Researcher: The target is a DUF302 domain-containing protein: MVDRITSAIEAGPFTLVTTVDHAASAADVGLELRPTTLLVFGNPAVGTLLMQSAQTTAIDLPQKLLVWEAADGTVNVSYNDPQYLAVRHGIEDRKEVLSKVSGALSSLVDAGRP

The starting minibinder is: GVRVENPTSPRIRELAEEAARRLIGLDRVRASDDAGIYAGRRGLFFIRTVSLNSNRTIFEIIDADGNRANIVKED

This is the structural model for those sequences.
Amino acid sequence: MVDRITSAIEAGPFTLVTTVDHAASAADVGLELRPTTLLVFGNPAVGTLLMQSAQTTAIDLPQKLLVWEAADGTVNVSYNDPQYLAVRHGIEDRKEVLSKVSGALSSLVDAGRP
Amino acid sequence: GVRVENPTSPRIRELAEEAARRLIGLDRVRASDDAGIYAGRRGLFFIRTVSLNSNRTIFEIIDADGNRANIVKED
């Protein structure tokens, strides 16, 4: 599932910036964590438009998808709702950009489905 | 269906139930932007979680006081 989403990121207009394997990091210090992988990716052409509206948005960029396995074996993808980012940073003038971000995140999540 | 889970106050339950009614009939791709439920003291969609091996989407909502609820949508 992570591999399919990673491939979809790379096939689109995005750059995969980094992957954070939280379960591997936990193991390095002798702690257990179910699979928890953060995919960090973005497109400066989009992110800059959000940061031009509210520069503090940069603390929440690039976009991220969190792929994680729950105790019951379900595999989930979590992400910050773009409307939450807009409210958090006071973005009032980028509705179309935020809508495109929301659609892109949803499409990447769907690419991870079997 | 659409249901509200784990509300931390009567007010956030009420907001989450209003949001849940707006999500009925929407696919999970387009649900949050069209709900039109965020203003000031109203709740916000905060984190969206999609289950990859089911049709479940969870919308976490939080208000200005830090009260939380989950809206669970299963298509």

Modeller: Every structure and binding effect here is inferred by computation, not measured.

Researcher: The first design is S32F/R48G. Binder S32 grazes target D81 and S102, while R48 packs and backbone-bonds with target Y79 and salt-bridges to D81. What happens?

Modeller: It is predicted to bind more weakly, with no reliable pose. Glycine may loosen the strand, or phenylalanine may crowd the interface.

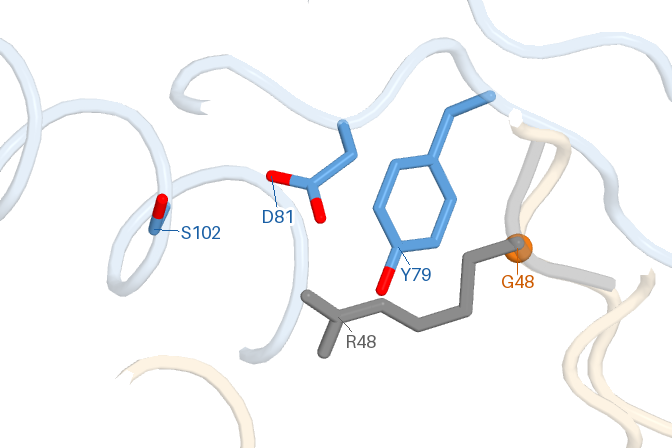
R48G near target Y79, D81 and S102, with the old side chain gray, the new orange and target residues blue. Only one of the repeated predictions is pictured each time, with dashes for its possible hydrogen bonds; the text goes by what most predictions agree on, which may be fewer bonds.

Researcher: And R28Y/V29T? R28 sits near the target's like-charged R113, and V29 brushes target S106 and D110.

Modeller: Predicted affinity is lower. No placement is convincing, so the cause stays open.

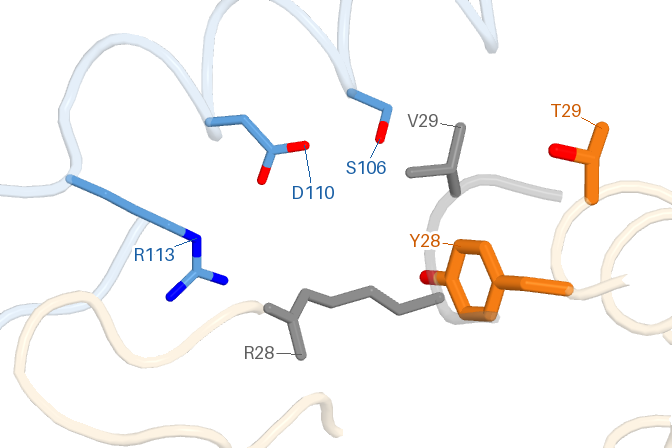
R28Y/V29T overlaid on the earlier pose, near target S106, D110 and R113.

Researcher: What about R48A alone, replacing the arginine that meets target Y79 and D81?

Modeller: It comes out far ahead in the prediction and becomes the baseline. Alanine gives up the salt bridge but keeps both the backbone bond and packing with Y79. Binder R28 now hydrogen-bonds to target S106 and V29 packs against target S102, though L44, F45 and F46 lose some contacts. The smaller side chain probably lets the binder's helix settle closer.

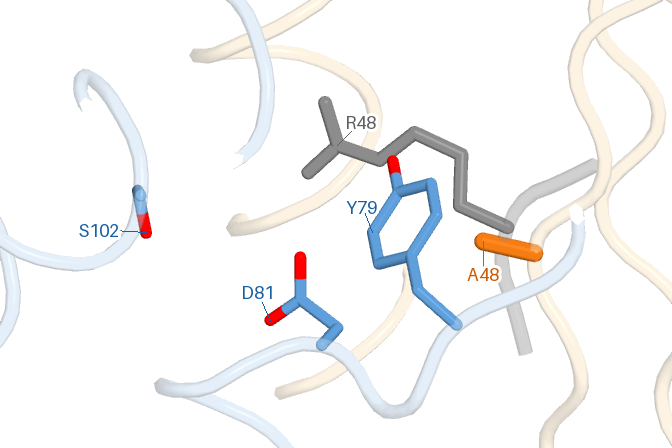
R48A beside target Y79, D81 and S102.

Researcher: Next is G40A/F45D. Both old residues skim target Y84, and G40 also skims V87.

Modeller: This is expected to be a stronger binder, and both swaps join the baseline. A40 packs against Y84 and V87, while D45 remains peripheral. The added methyl may fill a gap and steady the helix, but neither swap is tested alone.

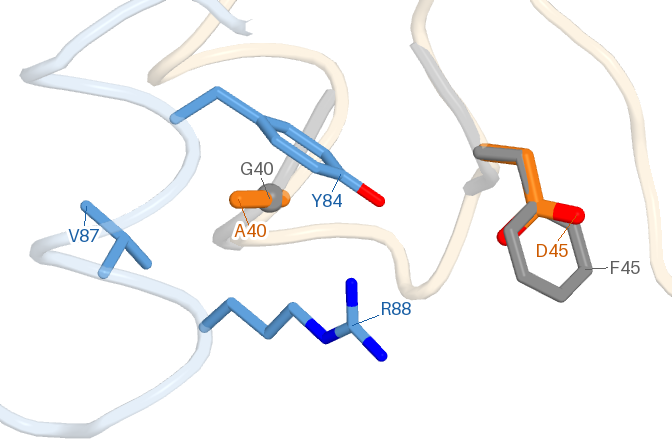
G40A/F45D near target Y84, V87 and R88.

Researcher: How does F46L/I47D fare? F46 rests against target D81 and Y84, and I47 hardly reaches target S78.

Modeller: Predicted affinity is much lower, and no dependable pose emerges. Losing the ring could hurt, as could putting aspartate in a strand.

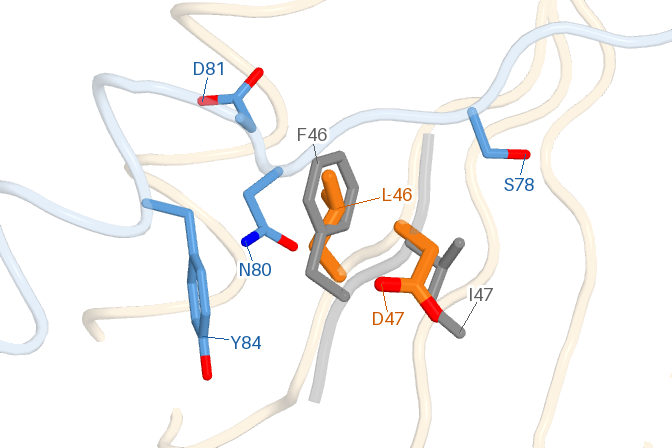
F46L/I47D near target S78, D81 and Y84.

Researcher: Take D33S/V50W. D33 hydrogen-bonds to target S102, packs against Q83 and backbone-bonds to D81 despite their shared charge. V50 pairs with target V77's backbone and touches V109.

Modeller: The pair is computed to be unfavorable. Tryptophan adds contacts with target Y79 and S106, and binder N53 bonds to target G73, but serine keeps only the Q83 packing. D33's lost bonds may outweigh those gains.

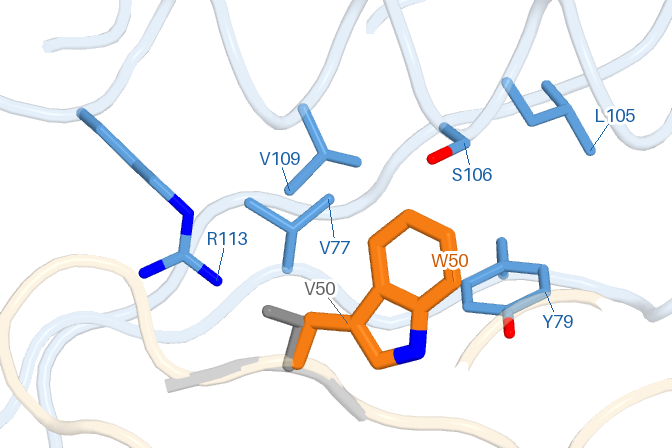
V50W among target V77, Y79, S106 and V109.

Researcher: And A39S/S51K? A39 leans on target Y84, and S51's backbone bonds to target R113.

Modeller: It falls far behind in the prediction. Serine leaves Y84 and only grazes target V87, while lysine keeps the backbone bond. Lost nonpolar packing may contribute.

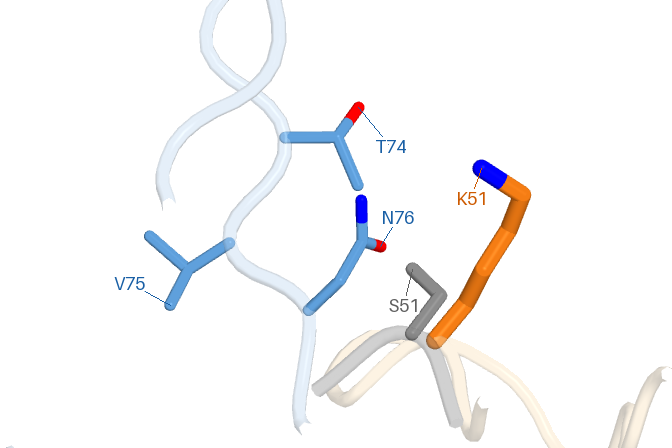
S51K beside target T74, V75 and N76.

Researcher: What of A40I/S51T? A40 nestles against target Y84 and V87, and S51 has that R113 bond.

Modeller: This is expected to be a much weaker binder, without a trustworthy pose. Isoleucine may be too bulky there, though threonine could share the blame.

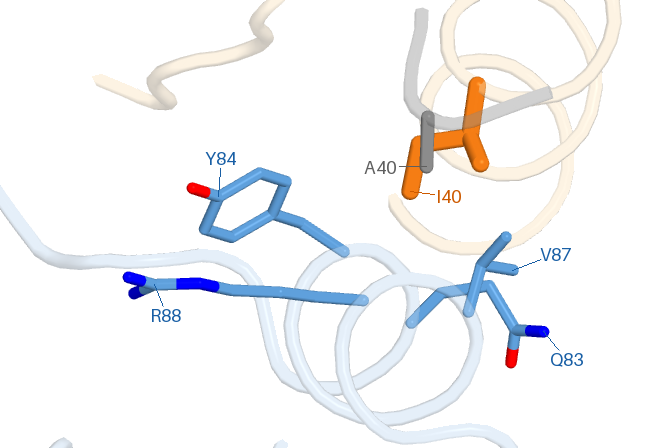
A40I near target Y84, V87 and R88.

Researcher: Then A40L/F46I, where both old residues pack against target Y84?

Modeller: It is predicted to bind far more weakly and finds no clear placement. Reshaping both side chains plausibly spoils the fit around Y84.

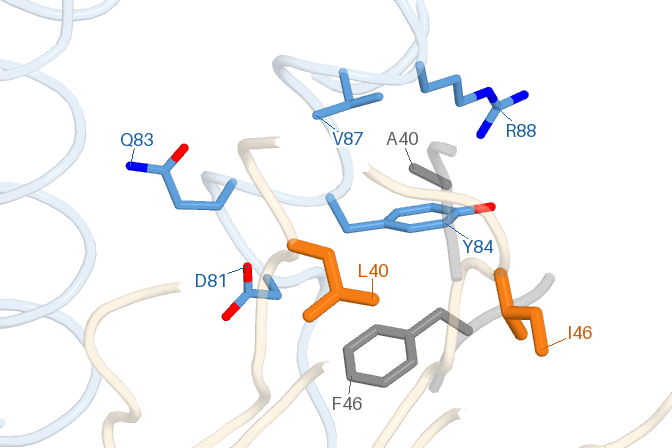
A40L/F46I overlaid on the earlier pose, near target D81, Y84 and V87.

Researcher: What does A48I do? The alanine packs and backbone-bonds with target Y79.

Modeller: Predicted affinity drops. Isoleucine keeps those contacts and reaches target D81, but binder S32 loses its hydrogen bond to Y79. As with arginine, bulk here seems to obstruct the neighboring helix.

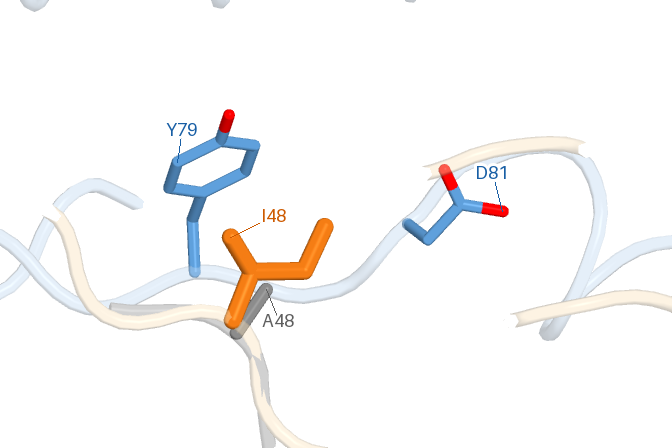
A48I beside target Y79 and D81.

Researcher: Now L52T. The leucine packs among target M1, V75, V77, V109 and G112, with backbone bonds to V75 and R113.

Modeller: That swap is computed to be unfavorable. Threonine stays against M1 and V75 and adds a bond to V75's backbone, but loses the rest. It is probably too short and polar for this hydrophobic pocket.

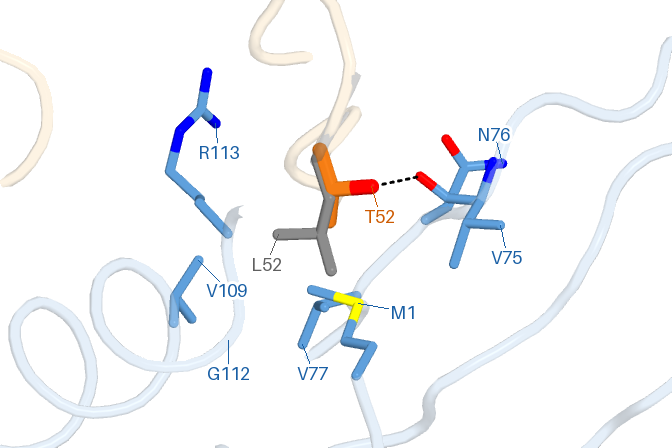
L52T among target M1, V75, V77 and V109.

Researcher: How about D33V/V50I? D33 bonds to target D81 and S102, and V50 meets target V77 and V109.

Modeller: Predicted affinity is far lower. Isoleucine adds packing on target Y79, but valine retains only the contact with target Q83, and binder A39, F46 and L52 each lose some packing. D33's bonds may help seat the helix, although position 50 changes too.

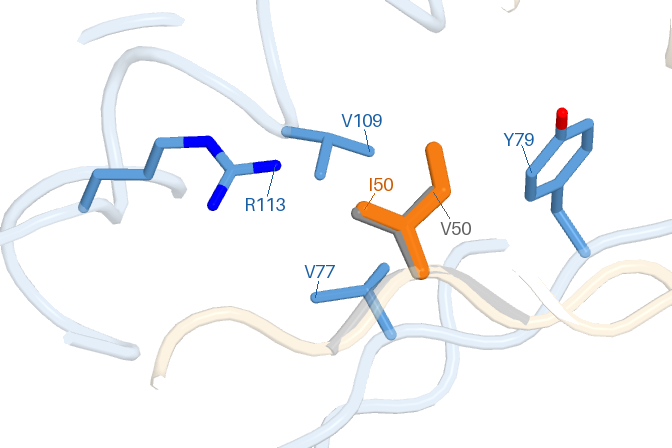
V50I near target V77, Y79 and V109.

Researcher: And A40Y/S51E? A40 touches target Y84 and V87, while S51 backbone-bonds to target R113.

Modeller: It comes out well behind in the prediction. Tyrosine extends to target R88 and glutamate to target T74, yet binder A39 and L44 lose their contacts with Y84. The large ring may wedge the surfaces apart.

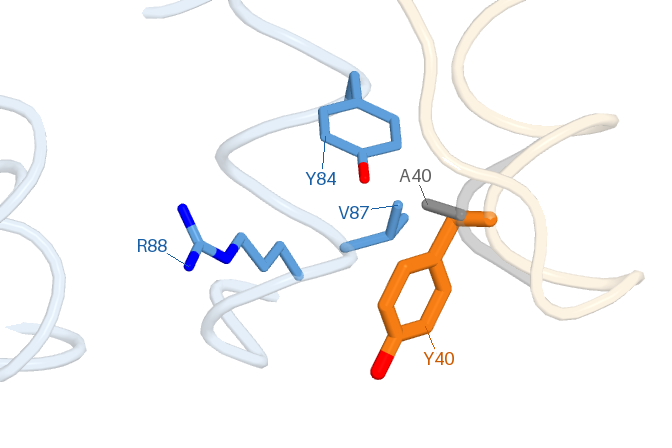
A40Y against target Y84, V87 and R88.

Researcher: What about L52D, replacing the leucine in the target's pocket around V75, V77 and V109?

Modeller: It is expected to be a far weaker binder. Aspartate bonds to V75 and touches target P114 but abandons most of the pocket. Binder S51 gains a bond to target N76, while A39 loses target Y84. Charge likely suits this nonpolar site poorly.

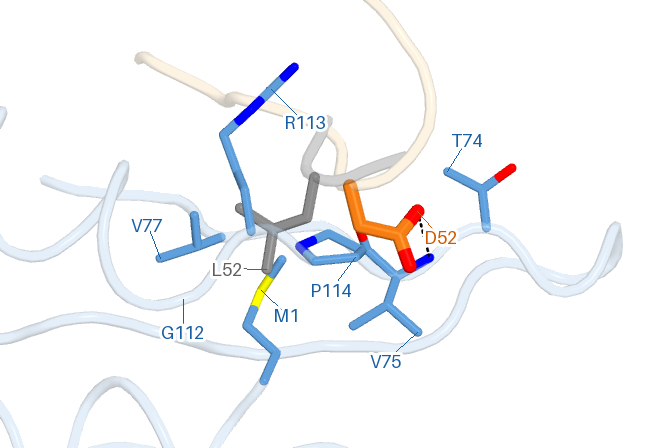
L52D near target V75, V77 and P114.

Researcher: Consider I37T. The isoleucine lies against target Q83 and V87.

Modeller: Predicted affinity is about the same, and the baseline keeps isoleucine. Threonine only brushes those residues, suggesting this packing contributes little.

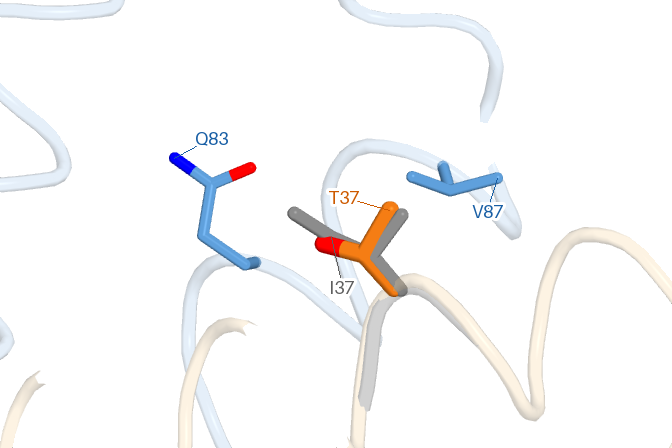
I37T beside target Q83 and V87.

Researcher: And L52N/N53K? L52 fills the target's pocket, and N53 hydrogen-bonds to target V75's backbone.

Modeller: The design is predicted to bind more weakly. Asparagine at 52 bonds to V75 but misses target V77, V109 and G112, and lysine makes no lasting contact. An underfilled pocket and N53's lost bond could both matter.

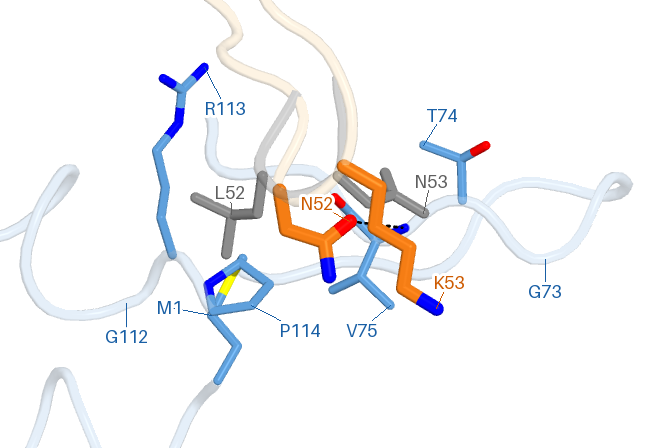
L52N/N53K near target M1, V75 and G112.

Researcher: What happens with R41I? The arginine only skims target V87.

Modeller: It is computed to be strongly unfavorable, with no credible pose. That faint contact doesn't explain the result.

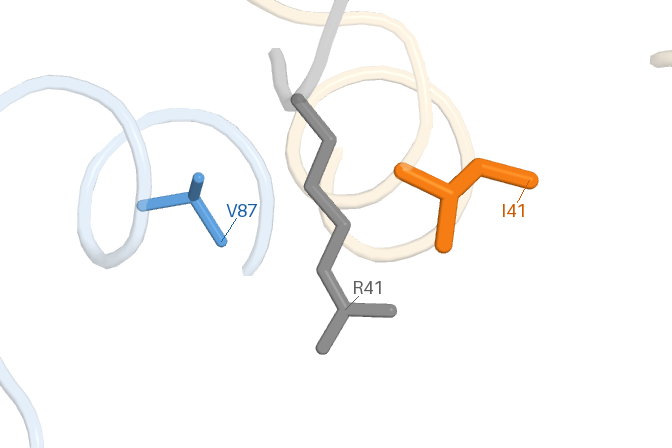
R41I overlaid on the earlier pose, near target V87.

Researcher: How about A40V/R41W? A40 packs against target Y84 and V87, with R41 at V87's edge.

Modeller: Predicted affinity falls sharply, and the placement is uncertain. Valine may crowd the site, but replacing R41 alone already proves costly in the prediction.

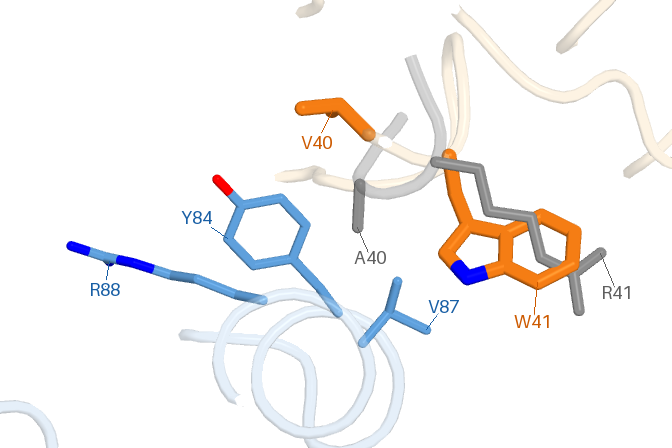
A40V/R41W overlaid on the earlier pose, near target Y84, V87 and R88.

Researcher: And F46Q, replacing the ring that rests on target D81 and Y84?

Modeller: It is predicted to bind much more weakly. Glutamine hydrogen-bonds to D81 and still touches Y84, and binder D45 gains a bond to Y84. However, binder D33 loses its bond to D81 and A39 its packing on Y84. The ring probably supports the surrounding fit.

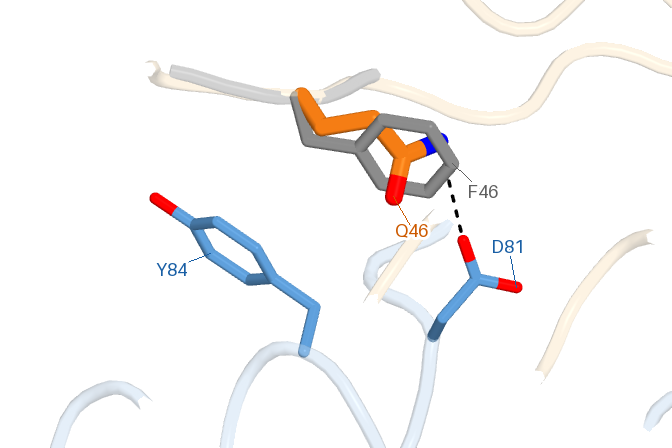
F46Q beside target D81 and Y84.

Researcher: Which design is best overall?

Modeller: The one carrying G40A/F45D/R48A, which comes out far ahead of the start in the prediction and has a confidently modelled interface: GVRVENPTSPRIRELAEEAARRLIGLDRVRASDDAGIYAARRGLDFIATVSLNSNRTIFEIIDADGNRANIVKED

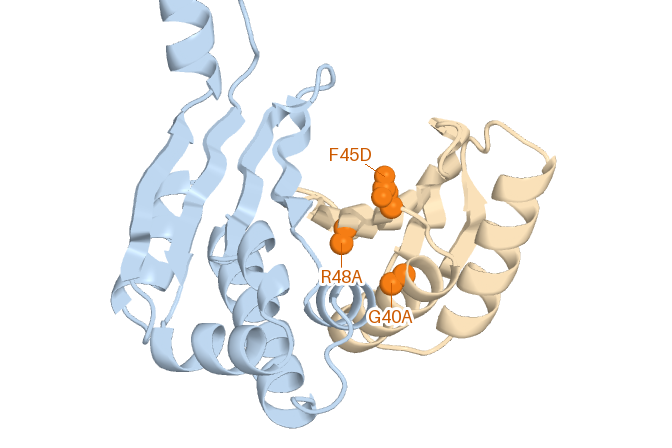
The final complex, with the target pale blue, the binder pale orange and side chains that differ from the start as orange spheres.

Researcher: So what does this target want from a binder?

Modeller: The predictions favor backbone pairing of binder residues 48, 50 and 52 with target Y79, V77 and V75, with a helix alongside. Single swaps give the clearest preferences: small alanine at 48, hydrophobic leucine at 52, aromatic phenylalanine at 46, and arginine at 41 for unclear reasons. Position 37 tolerates threonine.

Paired swaps more tentatively favor alanines at 39 and 40 against target Y84, valine at 50, and hydrogen-bonding aspartate at 33. In the modelled helix, R28 also salt-bridges to target D110, and S32 bonds to target Y79 and D81. Avoid bulk at 48 and probably 40, polar side chains at 46 and 52, and new contacts that come at the expense of the surrounding fit.